Side-chain swaps in a nanobody directed at a bacterial DUF2283 protein

The site on this bacterial DUF2283 domain-containing protein poses a problem of mixed chemistry. It is built mostly from β-strands, on which valines and aromatic rings lie close to carboxylates and a lysine. A binder has to cover nonpolar surface without leaving the neighbouring charges cut off from water and unpaired.

The target sequence is MRLLYDEHGDVLDVFFTEHESEVAKAGYELRKGIVLYLTAKMLPAQLTLVNYHRLTQLPAIHFDELAAHSGQIRKKLLRVVSTPPLSAILRIDPKTNYGHIMSPALLDVCVA

The starting binder, a nanobody (VHH) of 113 residues, is DVQLVESGGGLVQPGGSLRLSCAASESRFSAYPMAWYRQGPGEQRELVAVINRYGKTDYADSVKGRFTISRDNAKNMVYLLMSNLRPEDTAVYYCNRLDGGPWGQGTQVTVSS

A model of the two together, with the target as the first chain:
């Protein structure tokens, strides 16, 4: 996976595809400012974290938009977030929909 | 955020051009991929064009080569330049974040001779 950090906007983009210029076809906001983008095959393409530093400082994050999904869409989203590569970044309790950002490393990022 | 205002639609003859505009009130507009959707009579809303925050674009096959999406992050604007319009392009056009959310009123495009 590849990280791009926009220091001016405090936006972290995480790309999971081999081609960083690939444009996702669907997005799912898990909570305000945390958006998961998927390929047409429902595979992870990108994760976007808006106000990244603020998000990492929260003691717990409520993934309320994820909680609002139901049925097959929710099952697919939970599968994506609970397995690699997303499980290395997000920790979400599917019963409570509370979680944390699991990015402990300070990373050098390129401004795109 | 939830306030999106589409404009620039109208009645146009086949082969004509229109430029749609989308004004977004959200201050973090530049952080998100944006998209244009359209919904024809009795049809489901369909994705027409997408542009990510870095300016990379993609299009539905039905509009490739005829439509161009662009954005101006300083003005919180997204545009859709539509060329060589066909009657099949008749629809209400909506802009939104690619992840969806509350929809604006849209702007009607009617292509008729």
């Amino acid at each position: 996976m590849r990280l791009l950090y926009d220091e001016h906007g405090d936006v972290l983009d995480v790309f999971f595809t081999e081609h960083e210029s690939e444009v996702a076809k669907a997005g799912y906001e898990l909570r305000k400012g945390i958006v998961l983008y998927l390929t047409a095959k429902m595979l992870p393409a990108q994760l976007t974290l808006v106000n990244y530093h603020r998000l990492t400082q929260l003691p717990a994050i409520h993934f309320d938009e994820l909680a609002a999904h139901s049925g097959q869409i929710r099952k697919k989203l939970l599968r994506v977030v609970s397995t690699p590569p997303l499980s290395a970044i997000l920790r979400i309790d599917p019963k409570t929909n509370y979680g944390h950002i699991m990015s402990p490393a300070l990373l050098d990022v390129c401004v795109a | 955020d939830v306030q999106l205002v589409e404009s620039g639609g109208g009645l146009v003859q086949p082969g004509g051009s229109l430029r749609l505009s989308c004004a977004a009130s959200e201050s973090r507009f530049s952080a998100y991929p944006m998209a244009w959707y359209r919904q024809g009579p009795g049809e489901q809303r369909e994705l027409v064009a997408v542009i990510n925050r870095y300016g990379k674009t993609d299009y539905a096959d039905s509009v490739k080569g005829r439509f161009t999406i662009s954005r101006d992050n300083a003005k919180n604007m997204v545009y859709l330049l539509m060329s060589n319009l066909r009657p099949e392009d008749t629809a209400v056009y909506y802009c939104n974040r690619l992840d969806g959310g509350p929809w604006g009123q849209g702007t009607q495009v009617t292509v008729s001779s």

All structures here are computed, and every outcome reflects a prediction rather than a measured affinity. Numbering runs sequentially along each chain and follows no antibody scheme. Target residues are identified as such, and all others belong to the nanobody. Each design is made from and compared with the current lead, initially the starting sequence.

The swap p.Lys56Glu, in CDR2, scores about level with the starting nanobody. Lys56 rests against target Val23, whereas the glutamate only grazes it. Neither side chain forms a salt bridge, which may be why reversing the charge matters so little. Lys56 stays.

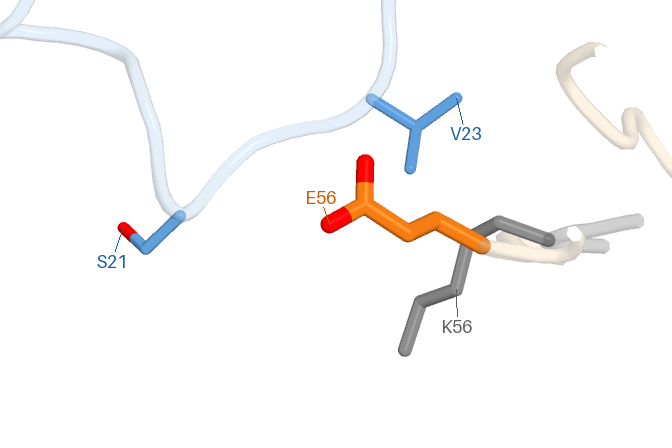
The p.Lys56Glu swap beside target Ser21 and Val23, with the old side chain gray, the new one orange and target residues blue. The close-ups each come from a single predicted structure, whose polar contacts are dashed; the text goes by what most predictions agree on, which may be fewer bonds.

With p.Asp99Phe, in CDR3, predicted affinity is higher. Asp99 lies against target Gly27, Tyr28 and Val35, with its negative charge close to that of target Glu29. Phenylalanine removes that charge and spreads over the target's Ala24 to Gly27 stretch and Tyr37, so both reduced repulsion and nonpolar packing could contribute. Elsewhere, Arg28 gains contact with target Val50, the nanobody's own Val50 leaves target Val23, and the salt bridges from Arg53 to target Asp13 and from Asp58 to target Lys25 are lost. This design becomes the current lead.

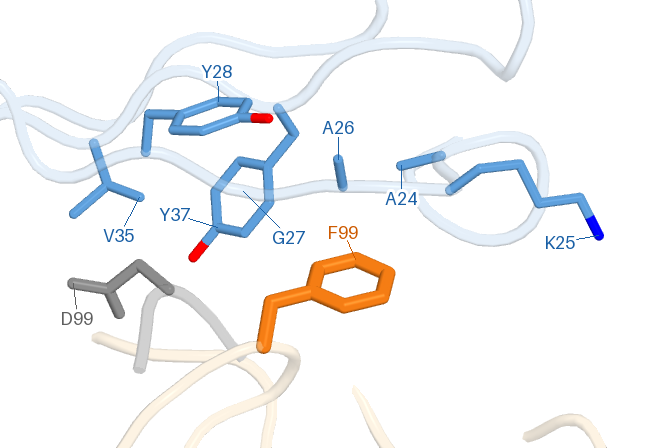
The p.Asp99Phe swap with target Ala24 to Tyr28, Val35 and Tyr37.

The design p.Pro33Ser/p.Gly100Ile scores far below the current lead. In the lead, Pro33 of CDR1 sits against target Tyr37, and Gly100 of CDR3 has no persistent contact. The swaps trade a rigid ring for a small polar group and put a branched side chain at a flexible position. The model finds no reliable placement for this nanobody, and the pair alone cannot show which swap is responsible.

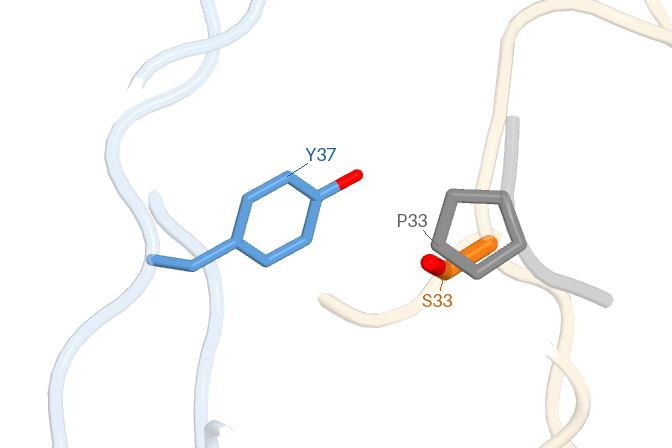
The p.Pro33Ser swap with target Tyr37.

For p.Arg28Asn/p.Phe99Asn, predicted affinity is much lower. Arg28, in CDR1, had touched target Val50, while Phe99 had covered the strand around target Ala26 and reached target Tyr37. Asparagine is smaller than either and offers little nonpolar surface, but without a credible model of the complex the loss cannot be assigned to one position.

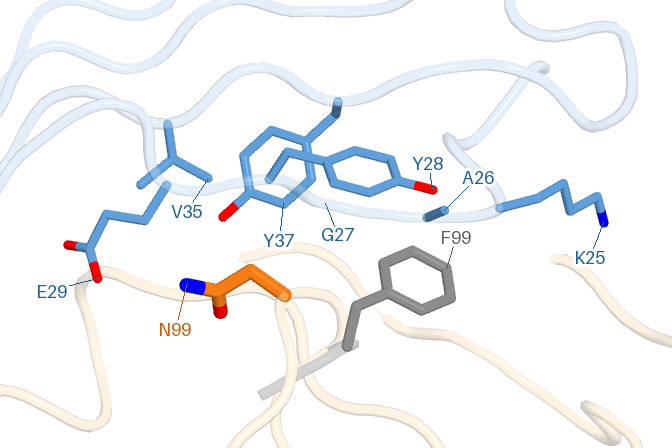
The p.Phe99Asn swap with target Lys25 to Glu29, Val35 and Tyr37.

The swap p.Arg53Lys makes the nanobody far less likely to bind, by the model. Arg53, in CDR2, forms a salt bridge with target Asp6 and lies against target Val11. Lysine keeps the positive charge, yet no dependable binding arrangement emerges. This suggests that the reach or the flat, multiply hydrogen-bonding guanidinium group of arginine matters too.

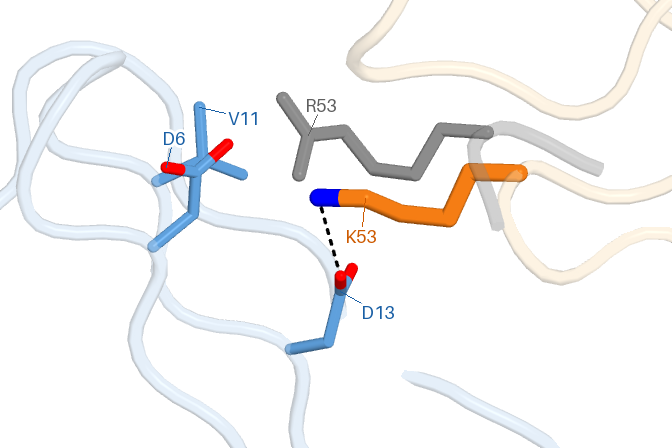
The p.Arg53Lys swap with target Asp6, Val11 and Asp13.

Combining p.Glu26Thr/p.Asp58Ile gives a design that scores well below the current lead. Neither Glu26 in CDR1 nor Asp58 in CDR2 holds a stable target contact in that lead, although Asp58 paired with target Lys25 in the starting complex. Both acids give way to β-branched residues and the predicted docking becomes uncertain. The lead's contacts do not explain this result.

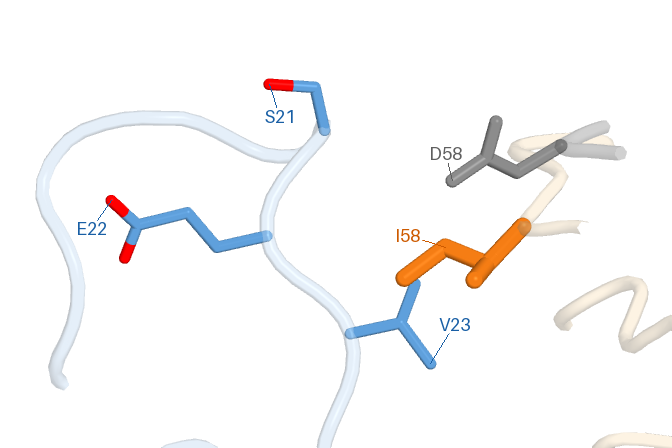
The p.Asp58Ile swap with target Ser21, Glu22 and Val23.

Predicted affinity with p.Arg53Asn is far lower, and no reliable complex is obtained. Asparagine can donate hydrogen bonds, but it is short and neutral. It probably cannot replace either the ion pair with target Asp6 or the contact of arginine's long side chain with target Val11.

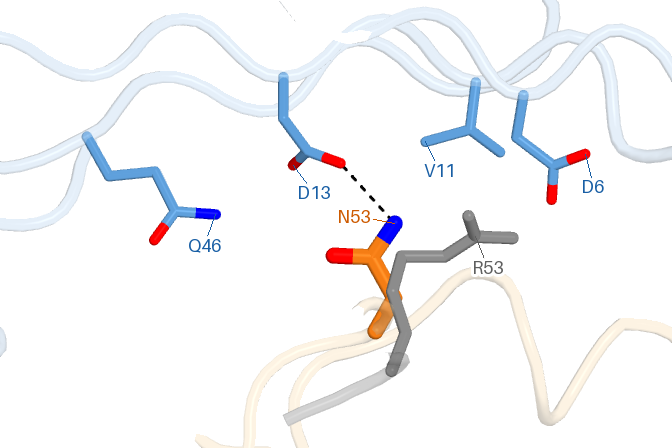
The p.Arg53Asn swap with target Asp6, Val11, Asp13 and Gln46.

The design p.Arg28Gln/p.Phe99Trp is much less likely to bind, by the model. Glutamine shortens and neutralizes the side chain that touches target Val50. Tryptophan keeps an aromatic ring where Phe99 meets the target's Ala24 to Gly27 stretch, but is bulkier. Either change might disturb the fit, and the unresolved docking does not distinguish them.

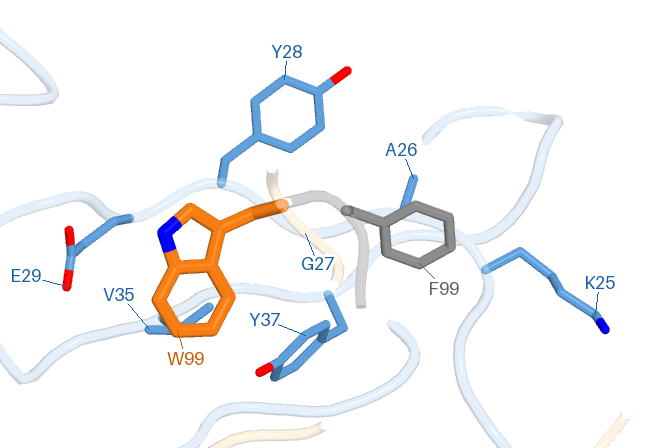
The p.Phe99Trp swap with target Lys25 to Glu29, Val35 and Tyr37.

The swap p.Arg53Leu scores far below the current lead, again without a trustworthy placement. Leucine could in principle suit target Val11, but it offers nothing to the carboxylate of target Asp6. Together with lysine and asparagine, it suggests that charge, hydrogen bonding or nonpolar bulk alone is insufficient at a position where arginine supplies them all.

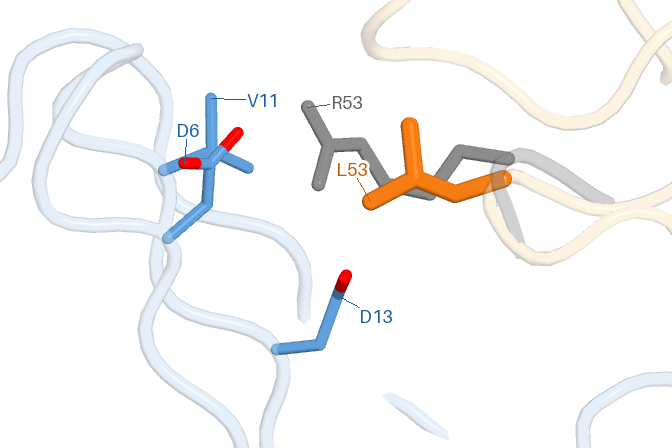
The p.Arg53Leu variant laid onto the earlier design's pose, with target Asp6, Val11 and Asp13.

With p.Ala31Met, in CDR1, predicted affinity is sharply lower. The methyl group of Ala31 touches target Val50, and methionine extends it into a long, flexible nonpolar chain. That chemistry would seem compatible with a valine, yet the model no longer settles on a complex. A poor local fit is possible, though no contact demonstrates it.

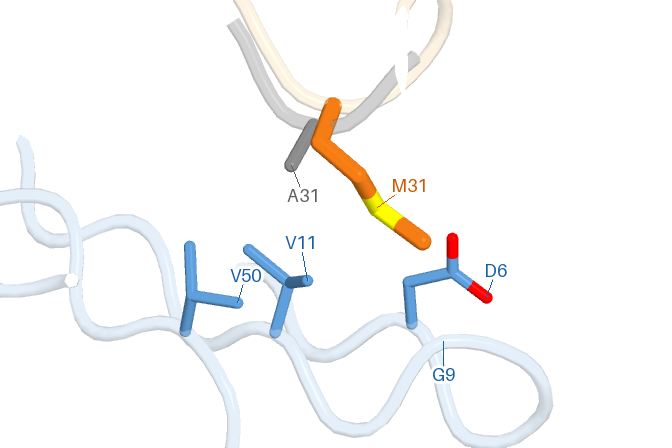
The p.Ala31Met swap with target Asp6, Gly9, Val11 and Val50.

The pair p.Arg28Ala/p.Ala31Tyr scores below the current lead. Ala28 gives up the contact that arginine made with target Val50, while Tyr31 keeps its own contact with that residue and also reaches target Val11. A large side chain can therefore be accommodated at position 31, at least beside Ala28, so size alone is an incomplete explanation for methionine. The cost here could come from either swap.

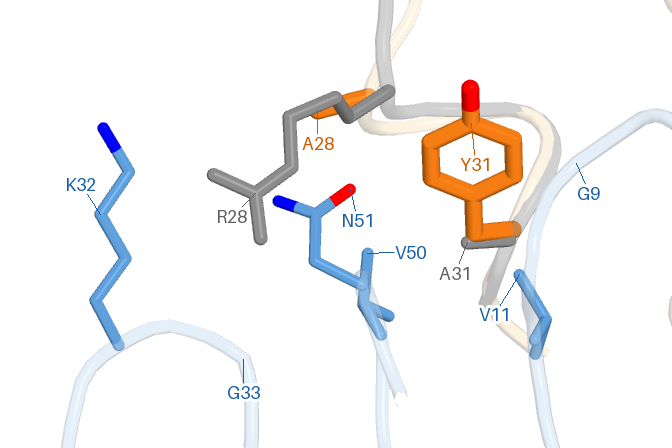
The p.Arg28Ala/p.Ala31Tyr swaps with target Gly9, Val11, Lys32, Gly33, Val50 and Asn51.

Introducing p.Asn52Leu into CDR2 leaves the nanobody far less likely to bind, by the model, and its position on the target is undetermined. Asn52 makes no lasting target contact, so no lost interaction accounts for this. Its polar side chain may help to shape the loop that presents Arg53 and Tyr54.

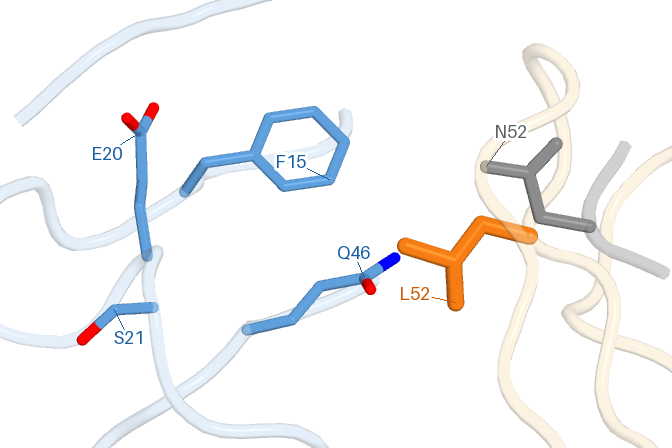
The p.Asn52Leu swap with target Phe15, Glu20, Ser21 and Gln46.

For p.Tyr32Glu/p.Phe99Arg, predicted affinity is far lower. In the current lead, Tyr32 of CDR1 covers target Val35 and Val50, and Phe99 lies across the strand beside target Tyr37. Both rings are replaced by charged groups, which are costly to bury against nonpolar surface. That is a plausible reason why no convincing complex forms in the model, but the swaps cannot be judged separately.

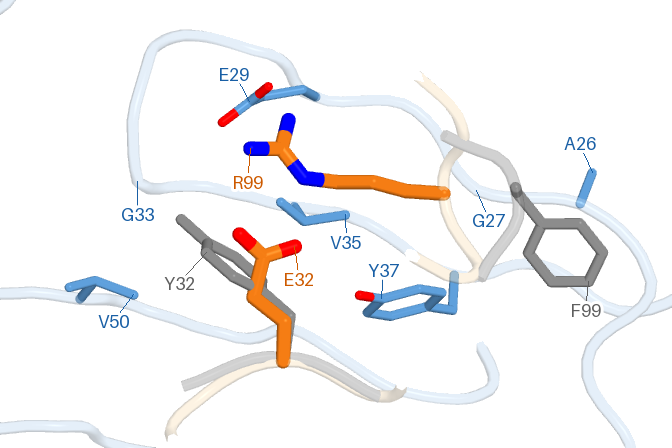
The p.Tyr32Glu/p.Phe99Arg variant laid onto the earlier design's pose, with target Ala26, Gly27, Glu29, Gly33, Val35, Tyr37 and Val50.

The design p.Ala31Gly/p.Arg53Tyr scores far below the current lead and cannot be placed reliably. Glycine removes the methyl group next to target Val50, and tyrosine cannot make the salt bridge to target Asp6. The result agrees with the other replacements of Arg53, while leaving the effect of Gly31 unknown.

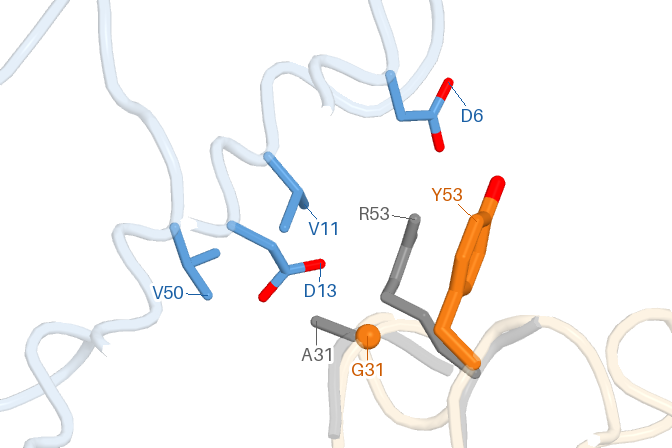
The p.Ala31Gly/p.Arg53Tyr variant laid onto the earlier design's pose, with target Asp6, Val11, Asp13 and Val50.

With p.Arg97Asn, in CDR3, the nanobody is less likely to bind, by the model. Arg97 forms a salt bridge with target Glu29, whereas asparagine holds no regular target contact. The loop also shifts: Leu98 gains a main-chain hydrogen bond with target Gly27 and contact with target Tyr37, and Phe99 leaves target Ala24, Lys25 and Ala26 for target Val35. These gains apparently do not repay the losses, and Arg97 is retained.

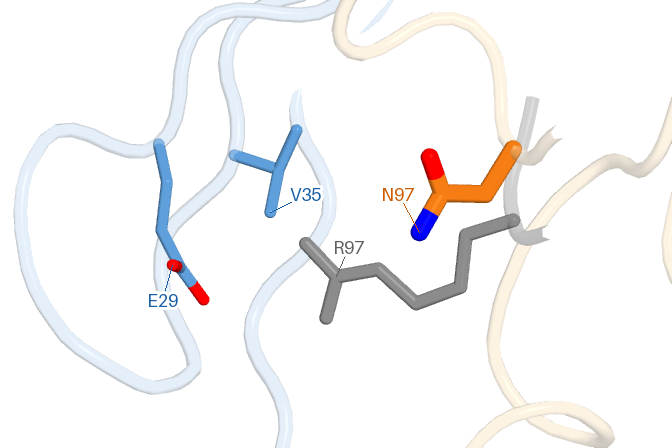
The p.Arg97Asn swap with target Glu29 and Val35.

The swap p.Gly100Ile scores above the current lead. Where glycine had no persistent contact, isoleucine packs against target Gly27, Tyr28 and Val35. It probably helps by covering this patch, which Asp99 touched at the start, without bringing a negative charge near target Glu29. The result also shows that Ile100 alone does not account for the earlier drop with p.Pro33Ser/p.Gly100Ile. The design carrying Phe99 and Ile100 becomes the current lead.

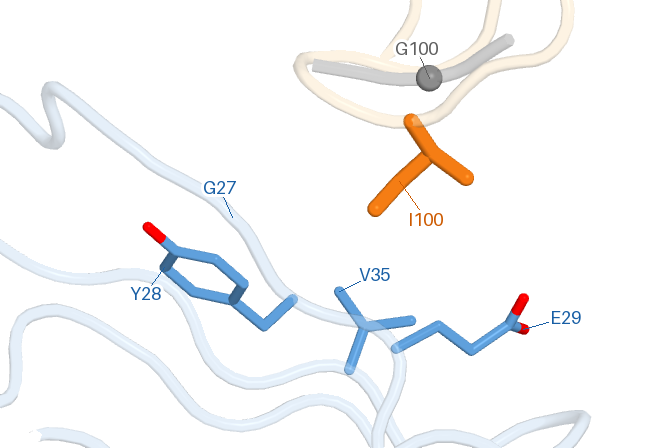
The p.Gly100Ile swap with target Gly27, Tyr28, Glu29 and Val35.

On this lead, p.Pro33Ser/p.Phe99Asn gives a higher predicted affinity. Ser33 keeps proline's contact with target Tyr37 and adds a backbone hydrogen bond to it, which may reflect the amide hydrogen that proline lacks. Asn99 gives up phenylalanine's broad packing and only brushes target Gly27 and Tyr28. Meanwhile Tyr32 leaves target Val50 and hydrogen-bonds to target Glu29, the nanobody's Val50 returns to target Val23, and Arg53 regains its salt bridge with target Asp13. Both swaps are carried into the new lead.

This sequence differs from the low-scoring p.Pro33Ser/p.Gly100Ile design only at position 99, so asparagine is strongly preferred to phenylalanine when Ser33 and Ile100 are present. One reading is that the smaller residue lets the loops settle once Ile100 supplies nonpolar packing. Ser33 is unfavorable beside Phe99 and Ile100, and its separate contribution beside Asn99 is untested.

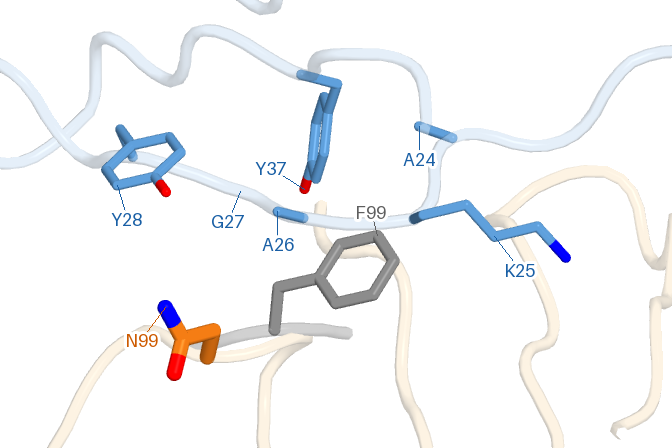
The p.Phe99Asn swap with target Ala24 to Tyr28 and Tyr37.

The design p.Arg28Asn/p.Ile100Ala scores far below the current lead. In that lead, Arg28 hydrogen-bonds to the backbone of target Gly9 and to target Asn51, and Asn28 keeps only the contact with target Val50. Ala100 still touches target Gly27 but no longer reaches target Glu29 or Val35. Both shortened side chains lose interactions, so either or both may be responsible, and neither swap is kept.

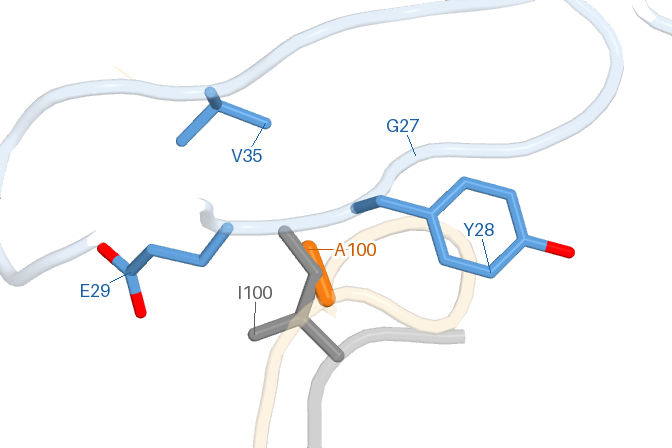
The p.Ile100Ala swap with target Gly27, Tyr28, Glu29 and Val35.

The best design overall is p.Pro33Ser/p.Asp99Asn/p.Gly100Ile relative to the starting nanobody. It scores far above the start, although confidence in its modelled interface is only moderate.

Its sequence is DVQLVESGGGLVQPGGSLRLSCAASESRFSAYSMAWYRQGPGEQRELVAVINRYGKTDYADSVKGRFTISRDNAKNMVYLLMSNLRPEDTAVYYCNRLNIGPWGQGTQVTVSS

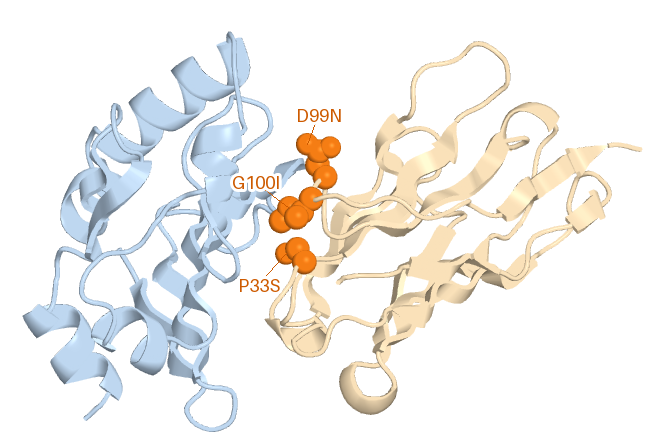
The whole final complex, with the target pale blue, the nanobody pale orange and the side chains that differ from the start as orange spheres.

The predictions favor a binder that meets this target's acidic groups with arginines. The clearest preference is Arg53, paired with target Asp6 and Asp13 and lying against target Val11, where even lysine is a poor substitute. Arg97 is favored opposite target Glu29. Arg28, reaching target Gly9 and Asn51, also appears worth keeping, although it is never changed alone. Tyr54, on target Leu4, Asp13 and Phe15, and Leu98, along target Ala24 to Gly27, contribute to the modelled interface but are untested.

Around target Val35 and Tyr37, the model favors a branched nonpolar side chain at position 100, with Tyr32 retained and with Ser33 accompanied by a small, neutral Asn99. Position 56 tolerates either charge. The predictions argue against an acid at position 99 near target Glu29, against combining Phe99 with Ser33 and Ile100, and against methionine at position 31. They also disfavor leucine in place of Asn52, even though that residue makes no steady contact with the target.